# Minibinder mutations at the interface with a DUF7673 family protein

The target is a DUF7673 family protein from Shimia thalassica.

Target sequence: MSKRTLMNNLNLEKISHRTTVQNSYDSLYEFAVRHDTPSSRVAGDVILATYNSETFKFDFHEIHSLSTVNIRAVLTILANHLKTREDAVEYLSEDQIDRLKVSRGFPAHTEFLQTGCTSEG

Starting binder sequence: SAFSRDDAEFLEKLAEVPGDGPDEAFEEFLDFLEKRLAKSGGDNDAAWKRLEELRRDLRELMKKEEEAEAQ

Co-folded model of the target and the binder:
């Protein structure tokens, strides 16, 4: 096998992996925002845990209650996060992440940019 | 709630799965669930049926992927 063929195969594998992770985030995001079920909430919580694990947590055993397709997508984005340290922002927009945050009662990111000064009235 | 220590150990195993093996990650997850179910008494018929269903569904997904690649 030539050096050029080996490098082409490595590039194709990287593109395939990135596409798989992207599709997993997209599928879980659509499931999380288009449904209002315990399962759709778990999907959103997993996405948010890859965004900010100190604020957003999930119970790992609840994952097994998801469909097989959704379990596979969850494991894909978790494995990628652990191996590459890429966050959800590499695959979803800030606007999409803010929708998940707001649907869980958290303020959008821009609402935290206001000054902390207390005004007297 | 916070992750248990068992969950943290599984996450470490997940990080070691090869990057091209999402089905391997899924099989590791099913083995993890099986061990936890066996340790919690192992007499929950619904939970064992769910595990068997997930293993069957994973096989179906793998077959679909092989068919799609073969075109």
């Amino acid at each position: 096998m030539s050096k050029r063929t080996l490098m082409n195969n490595l590039n194709l594998e990287k593109i395939s992996h990135r596409t798989t992770v992207q599709n997993s985030y997209d599928s879980l995001y659509e499931f999380a925002v288009r449904h209002d079920t315990p399962s759709s909430r778990v999907a959103g919580d997993v996405i948010l845990a890859t965004y900010n694990s100190e604020t957003f947590k999930f119970d790992f055993h609840e994952i097994h209650s998801l469909s097989t397709v959704n379990i596979r997508a969850v494991l894909t984005i978790l494995a990628n996060h652990l191996k590459t340290r890429e966050d959800a922002v590499e695959y979803l927009s800030e606007d999409q992440i803010d929708r998940l945050k707001v649907s869980r009662g958290f303020p959008a990111h821009t609402e935290f940019l206001q000054t902390g000064c207390t005004s007297e009235g | 709630s916070a992750f248990s220590r068992d969950d943290a150990e599984f996450l470490e195993k997940l990080a070691e799965v090869p990057g091209d093996g999402p089905d391997e990650a899924f099989e590791e997850f099913l083995d993890f669930l099986e061990k936890r179910l066996a340790k919690s008494g192992g007499d929950n018929d619904a939970a064992w049926k769910r595990l068997e269903e997930l293993r069957r569904d994973l096989r179906e997904l793998m077959k679909k992927e092989e068919e799609a690649e073969a075109q």

Every structure and outcome here is a computed prediction, and none comes from a binding experiment.

## The helical face around target R72 and L75

Q: Is the binder's F3L + P22L variant predicted to bind better than the starting design?

A: No, predicted binding is essentially unaltered, so the starting design remains the current lead. In helix 2, L22 packs against target R72 and T76, which proline only grazed. However, loop residue 3 leaves target F58, and binder F29 loses target F60. Gains and losses may cancel.

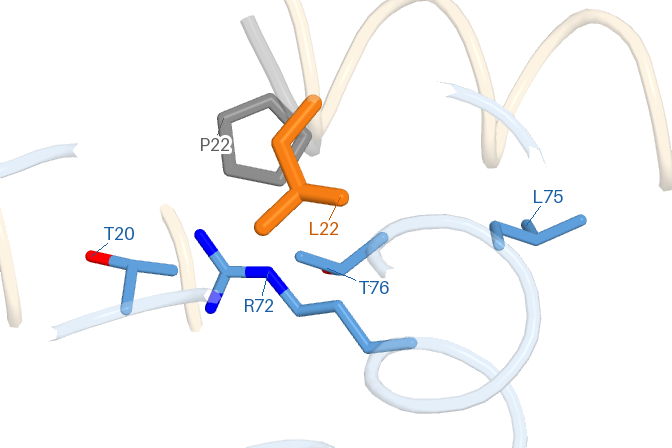
P22L beside target T20, R72, L75 and T76, with the old side chain gray, the new one orange and target residues blue. These views use one predicted model apiece and draw its polar contacts as dashes; the discussion ignores those that don't recur across predictions.

Q: In the model, does the P22E + D23N candidate hold the target as well as the current lead?

A: Yes, and even better by prediction, so it becomes the current lead. E22 only brushes target T20, R72 and T76, while N23 replaces aspartate's salt bridge to R72 with a hydrogen bond. Shifting the negative charge may suit that arginine, but the contacts do not clearly explain the gain.

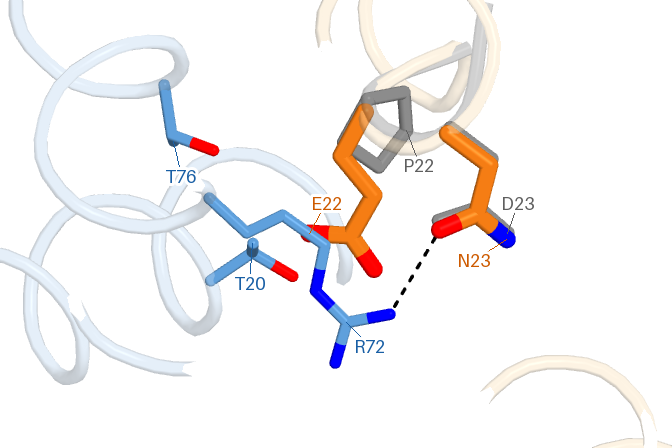
P22E + D23N with target T20, R72 and T76.

Q: Would R36G + D57E be expected to strengthen the binder's grip?

A: No, the predicted grip is far weaker, and the model cannot place the binder reliably. D57 in helix 3 had hydrogen-bonded to target T68, and R36 in helix 2 had grazed target H61. Glutamate may be too long for that bond, or glycine may loosen the helix.

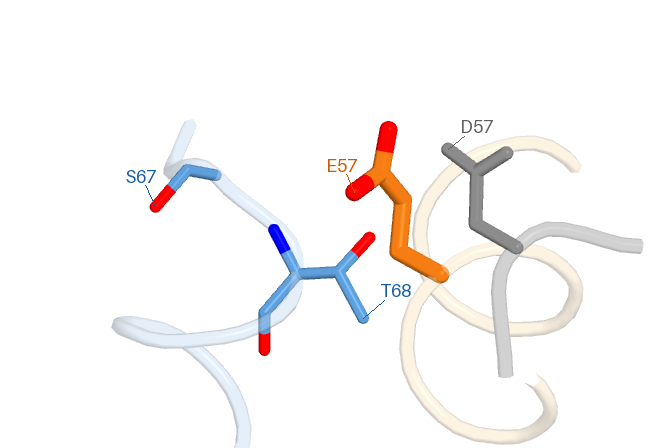
D57E near target S67 and T68, with the variant laid onto the earlier design's pose.

Q: Which predicted label fits D7Q + L14A: beneficial, detrimental or neutral?

A: Strongly detrimental, with no dependable binding position predicted. Both mutations lie in helix 1, where D7 rested on target F60 and L14 on target L78, A79 and L82. Alanine probably leaves that nonpolar patch poorly filled, although D7Q may share the blame.

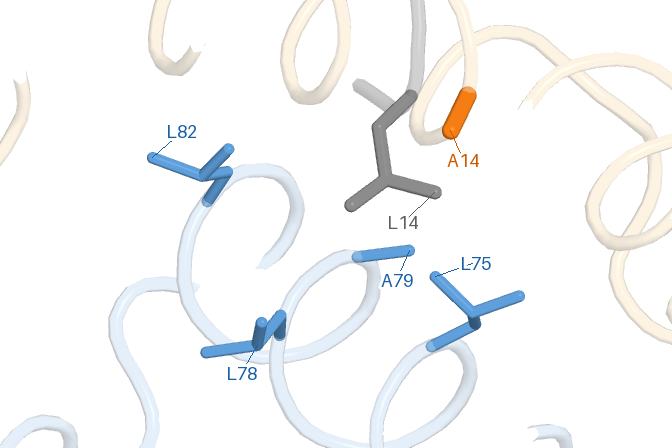
L14A with target L75, L78, A79 and L82.

Q: Does L14W + F29V enhance predicted binding?

A: No, it reduces predicted binding, and the binder shifts. W14 trades leucine's contacts for target L75. In helix 2, V29 keeps L75 but gives up target I63, H64 and I71. Binder V17 also loses its backbone hydrogen bond to target K83. Extra bulk at one site apparently cannot replace bulk removed from another.

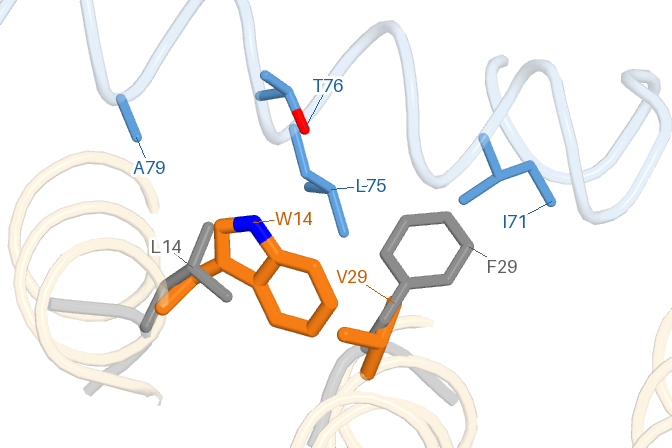
L14W + F29V with target I71, L75, T76 and A79, the old binder laid onto the new pose.

Q: Is the F10L + E22S candidate predicted to hold on as well as the current lead?

A: Yes, about as well in the model, and the current lead stays. In helix 1, leucine packs on target F60 as phenylalanine did, suggesting that an aromatic ring is optional here. S22 makes no lasting contact, but E22 was only grazing the target.

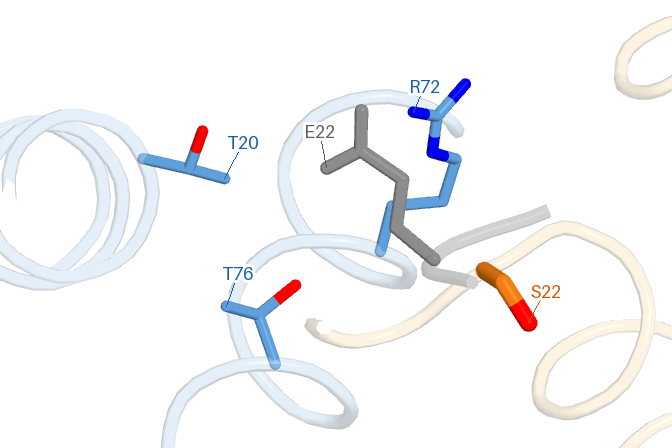
E22S with target T20, R72 and T76.

Q: Would F29Q + D57H tighten the modelled grip?

A: No, it greatly weakens the predicted grip, leaving the binder's placement uncertain. Polar glutamine seems a poor substitute for a ring nestled against target I63, H64, I71 and L75. Histidine may also fail to reproduce D57's hydrogen bond to target T68.

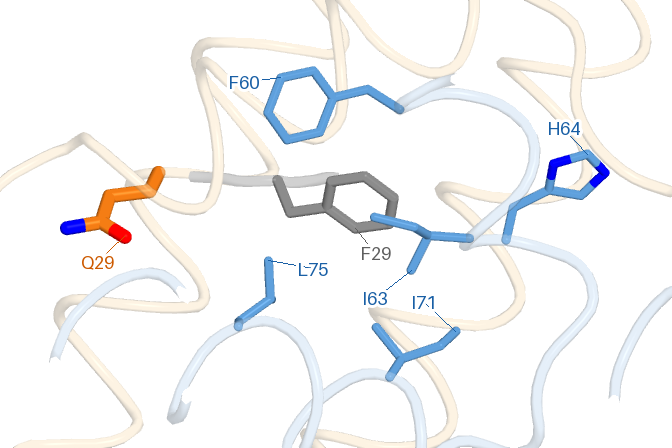
F29Q with target F60, I63, H64, I71 and L75, the variant laid onto the earlier design's pose.

## Target F60, H61 and H64, and the neighboring leucines

Q: Is L33F + A38R predicted to be beneficial, detrimental or neutral?

A: Beneficial in the prediction, and both helix 2 mutations enter the current lead. L33 touched target H61 and H64, whereas F33 settles on H64, perhaps because a flat ring fits well against histidine. Position 38 has no steady target contact before or after, though arginine could help indirectly.

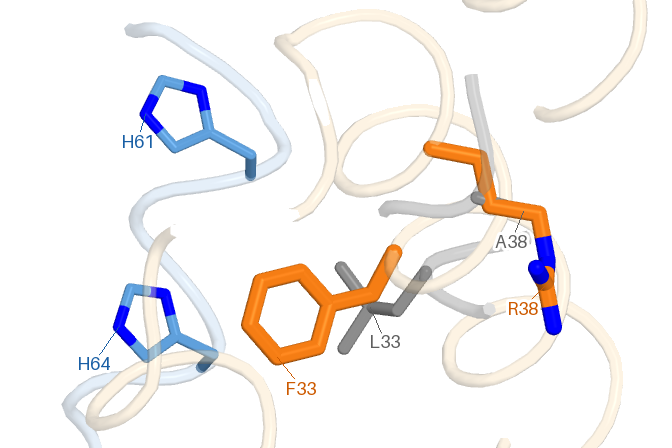
L33F + A38R with target H61 and H64.

Q: Is E27A + F32Y expected to enhance binding?

A: Yes, predicted binding improves, making this the current lead. In helix 2, Y32 packs on target F60 and H61 just as phenylalanine did, and neither residue at 27 engages the target. Alanine may favor the helix and tyrosine's hydroxyl may suit a partly exposed edge, but the contacts leave the gain unexplained.

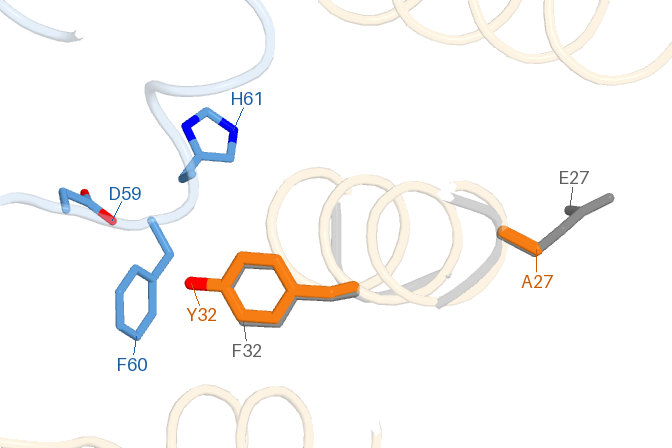
F32Y + E27A with target D59, F60 and H61.

Q: Does the L14Y + A25V candidate keep the current lead's predicted hold?

A: No, it is predicted to hold on far less well. Y14 retains target A79 but loses L78 and L82, while V25 in helix 2 touches target L75 as alanine did. Binder A15 leaves target L82, and the V17 backbone bond to target K83 disappears. Tyrosine may pry this end of the interface apart.

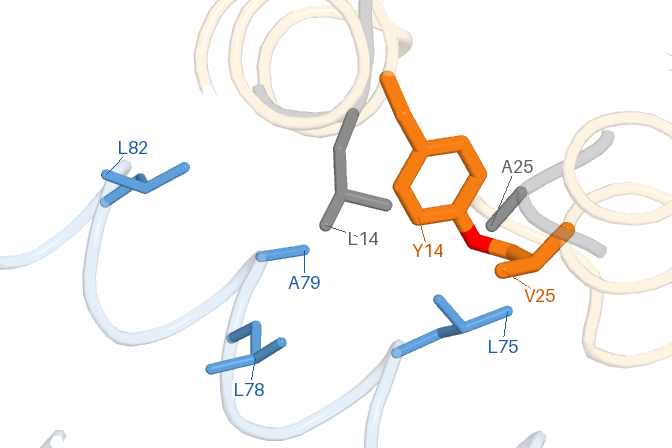
L14Y + A25V with target L75, L78, A79 and L82.

Q: Would F3L + G19P strengthen the computed grip?

A: No, predicted binding stays roughly where it was, and neither loop mutation is kept. Position 3 skims target F60 with either side chain. P19 packs on target H17, whereas glycine grazed target K83. These peripheral contacts seem to count for little.

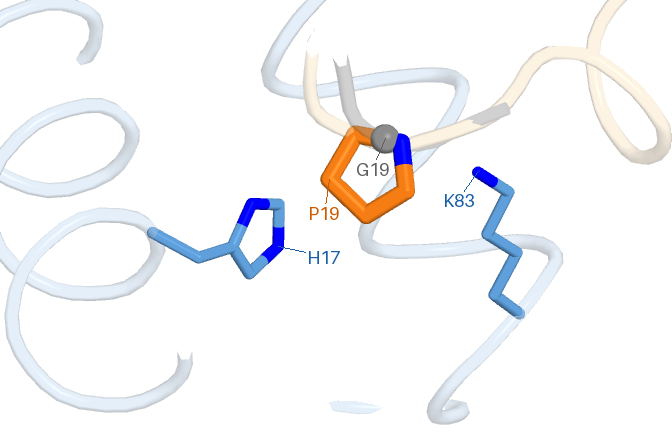
G19P with target H17 and K83.

Q: Which label does the model give E22S + F26L: beneficial, detrimental or neutral?

A: Strongly detrimental by prediction. In the current lead, E22 forms a salt bridge with target R72, which serine reduces to simple packing. In helix 2, L26 keeps target T68, I71 and R72 but loses L75. The earlier tolerance of E22S casts suspicion on F26L, although E22 had no salt bridge then.

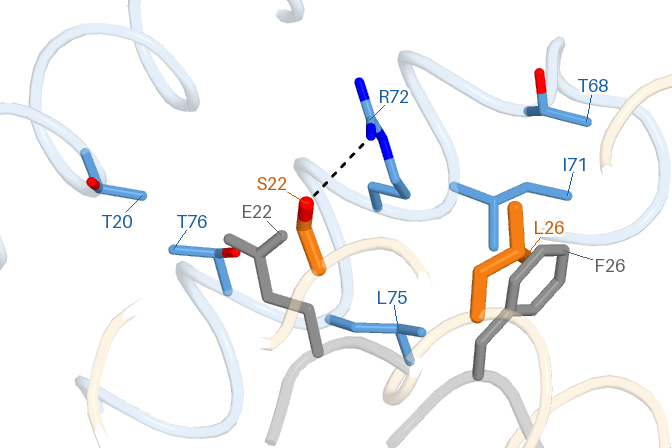
F26L + E22S with target T20, T68, I71, R72, L75 and T76.

## Helix 3 and the surface around target H64 and T68

Q: Does the R50F + L61Y variant enhance modelled binding?

A: No, predicted binding drops sharply, and no trustworthy complex emerges. In helix 3, R50 packed on target H64 and hydrogen-bonded to the backbone of H64 and L66. A phenylalanine side chain cannot donate those bonds. Tyrosine may also crowd target R72, where binder L61 rested.

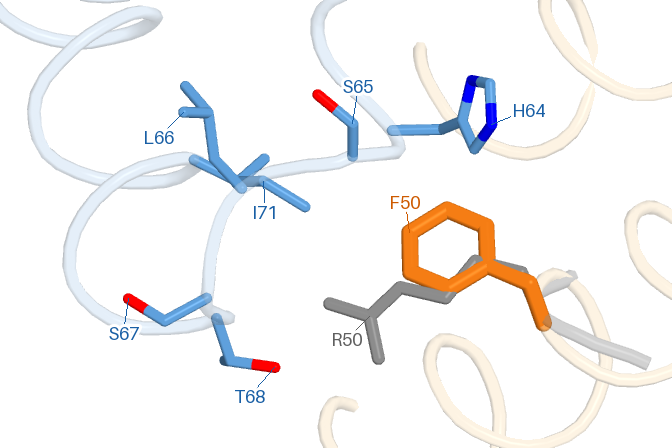
R50F with target H64, S65, L66, S67, T68 and I71, the variant laid onto the earlier design's pose.

Q: Is the D7P + D57E candidate expected to hold on as well as the current lead?

A: No, its predicted hold is far poorer, with the binder's position unresolved. Proline could distort helix 1 where D7 meets target F60, and glutamate could disrupt the hydrogen bond to target T68. D57E has now appeared in two such losses, which makes it suspect without isolating it.

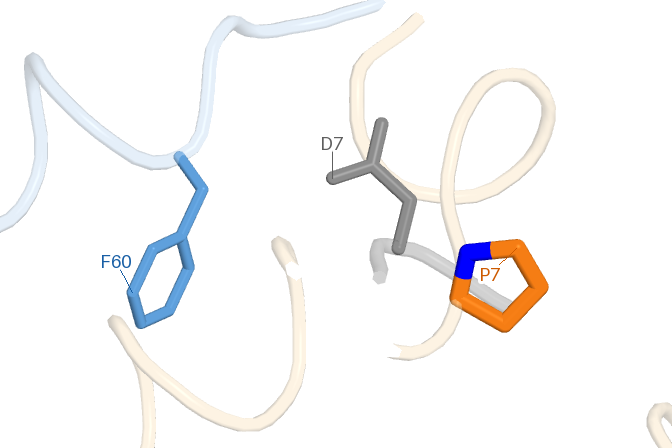
D7P beside target F60.

Q: Would L14I + F29W strengthen the predicted grip?

A: No, the modelled grip weakens greatly. W29 keeps all of phenylalanine's partners and adds target F60, but I14 exchanges target L78 and L82 for L75. The salt bridge from binder R36 to target D59 is also lost. Branched isoleucine or bulky tryptophan may fit poorly, so a wider contact is no guarantee of a better candidate.

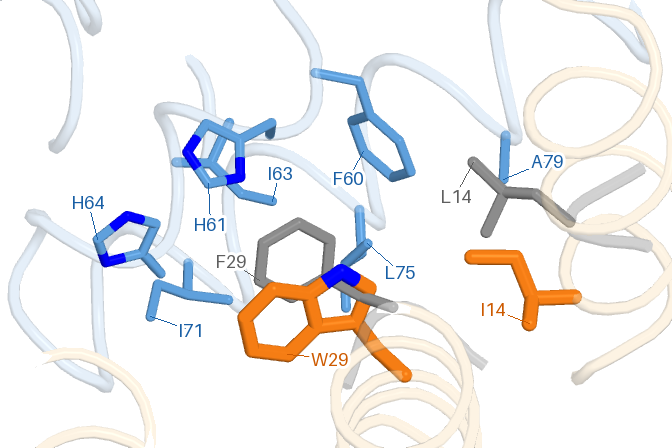
F29W + L14I with target F60, H61, I63, H64, I71, L75 and A79.

Q: Is the predicted effect of L11A + F33A beneficial, detrimental or neutral?

A: Strongly detrimental in the model, and the binder moves. L11 in helix 1 spanned target F60 and L82, while F33 in the current lead rests on target H61 and H64. Neither alanine maintains a contact, probably because a methyl group is too short to reach.

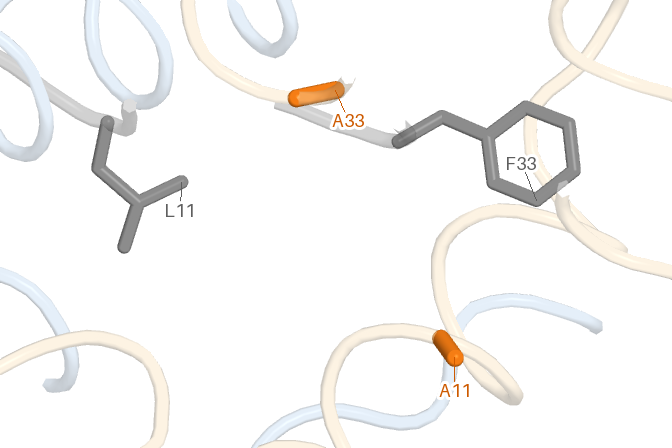
L11A + F33A, with the old binder laid onto the new pose and no target residue close enough to draw.

## Helix 2, from target A79 to H61

Q: Is the A25L + L37E variant predicted to enhance binding?

A: Yes, it enhances predicted binding and becomes the current lead. L25 keeps target L75 and extends to A79, while E37 hydrogen-bonds to target H61 from a position that had no steady contact. Binder D20 also gains a hydrogen bond to target H17, though binder L14 loses A79 and L82. Both mutations plausibly help, one by filling nonpolar space and the other by supplying a polar partner.

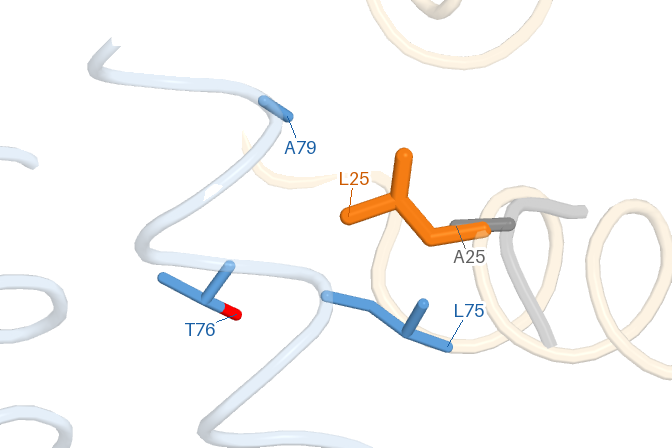
A25L with target L75, T76 and A79.

Q: Applied to this current lead, does E22S + F26L preserve the predicted hold?

A: No, it is predicted to hold on less well, though the drop is smaller than before. S22 again forfeits the salt bridge to target R72. L26 keeps target T68 and I71 but trades R72 for L75, and binder L11 and A15 leave target L82. Weaker engagement of R72 may contribute.

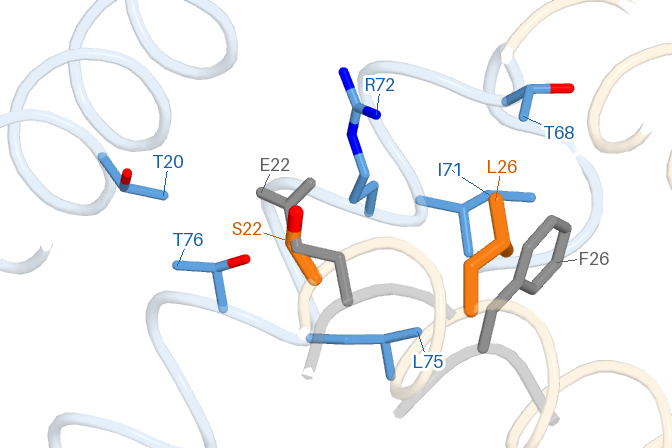
F26L + E22S with target T20, T68, I71, R72, L75 and T76.

Q: Would F26Q + R36S be expected to strengthen the grip?

A: No, the predicted grip is much weaker, and the model finds no convincing placement. Glutamine removes the ring that lay on target T68, I71 and R72. Serine cannot reproduce R36's salt bridge to target D59 and is probably too short to pack on target H61. Either loss could be responsible.

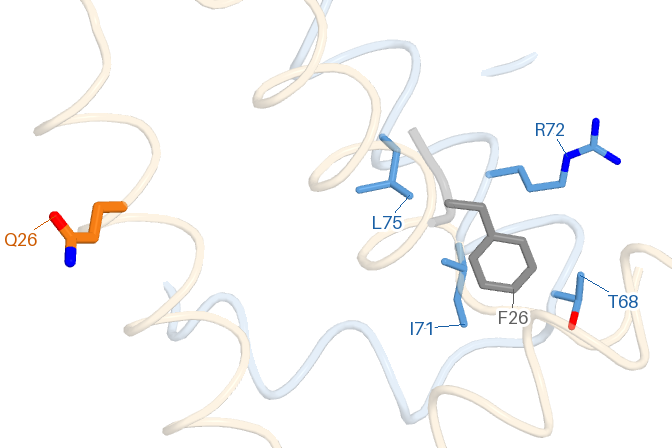
F26Q with target T68, I71, R72 and L75, the variant laid onto the earlier design's pose.

## What the target wants from a binder

The best design carries P22E + D23N + A25L + E27A + F32Y + L33F + L37E + A38R. It is predicted to bind far better than the starting design, and its interface is modelled with confidence.

Final binder sequence: SAFSRDDAEFLEKLAEVPGDGENELFAEFLDYFEKRERKSGGDNDAAWKRLEELRRDLRELMKKEEEAEAQ

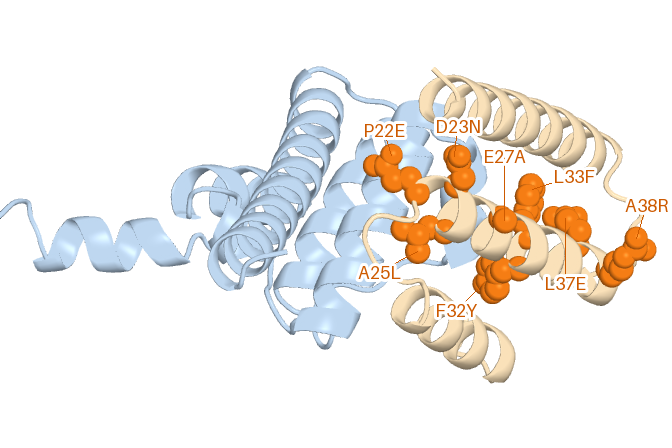
The whole final complex, with the target pale blue, the binder pale orange and side chains that differ from the start as orange spheres.

Because mutations came in pairs, preferences at single positions are inferences. The predictions favor a closely fitted nonpolar center: binder L11, L14 and L25 against target F60, L75, L78, A79 and L82, and binder F26 and F29 against the surface around target I63, T68, I71 and L75. Aromatic residues at binder positions 32 and 33 suit target F60, H61 and H64.

Around that center, the predictions favor polar side chains with the right reach. Binder E22 pairs with target R72, R36 with target D59, and E37 with target H61. Binder R50 bonds to the target backbone at H64 and L66, and binder D57 to target T68. Positions 3, 10 and 19 appear more forgiving.

The predictions argue against shrinking the central side chains, making 26 or 29 polar, or replacing D7, R36, R50 or D57. Added bulk also needs care: it accompanies predicted gains as leucine at 25 and phenylalanine at 33, but predicted losses as an aromatic ring at 14 or tryptophan at 29.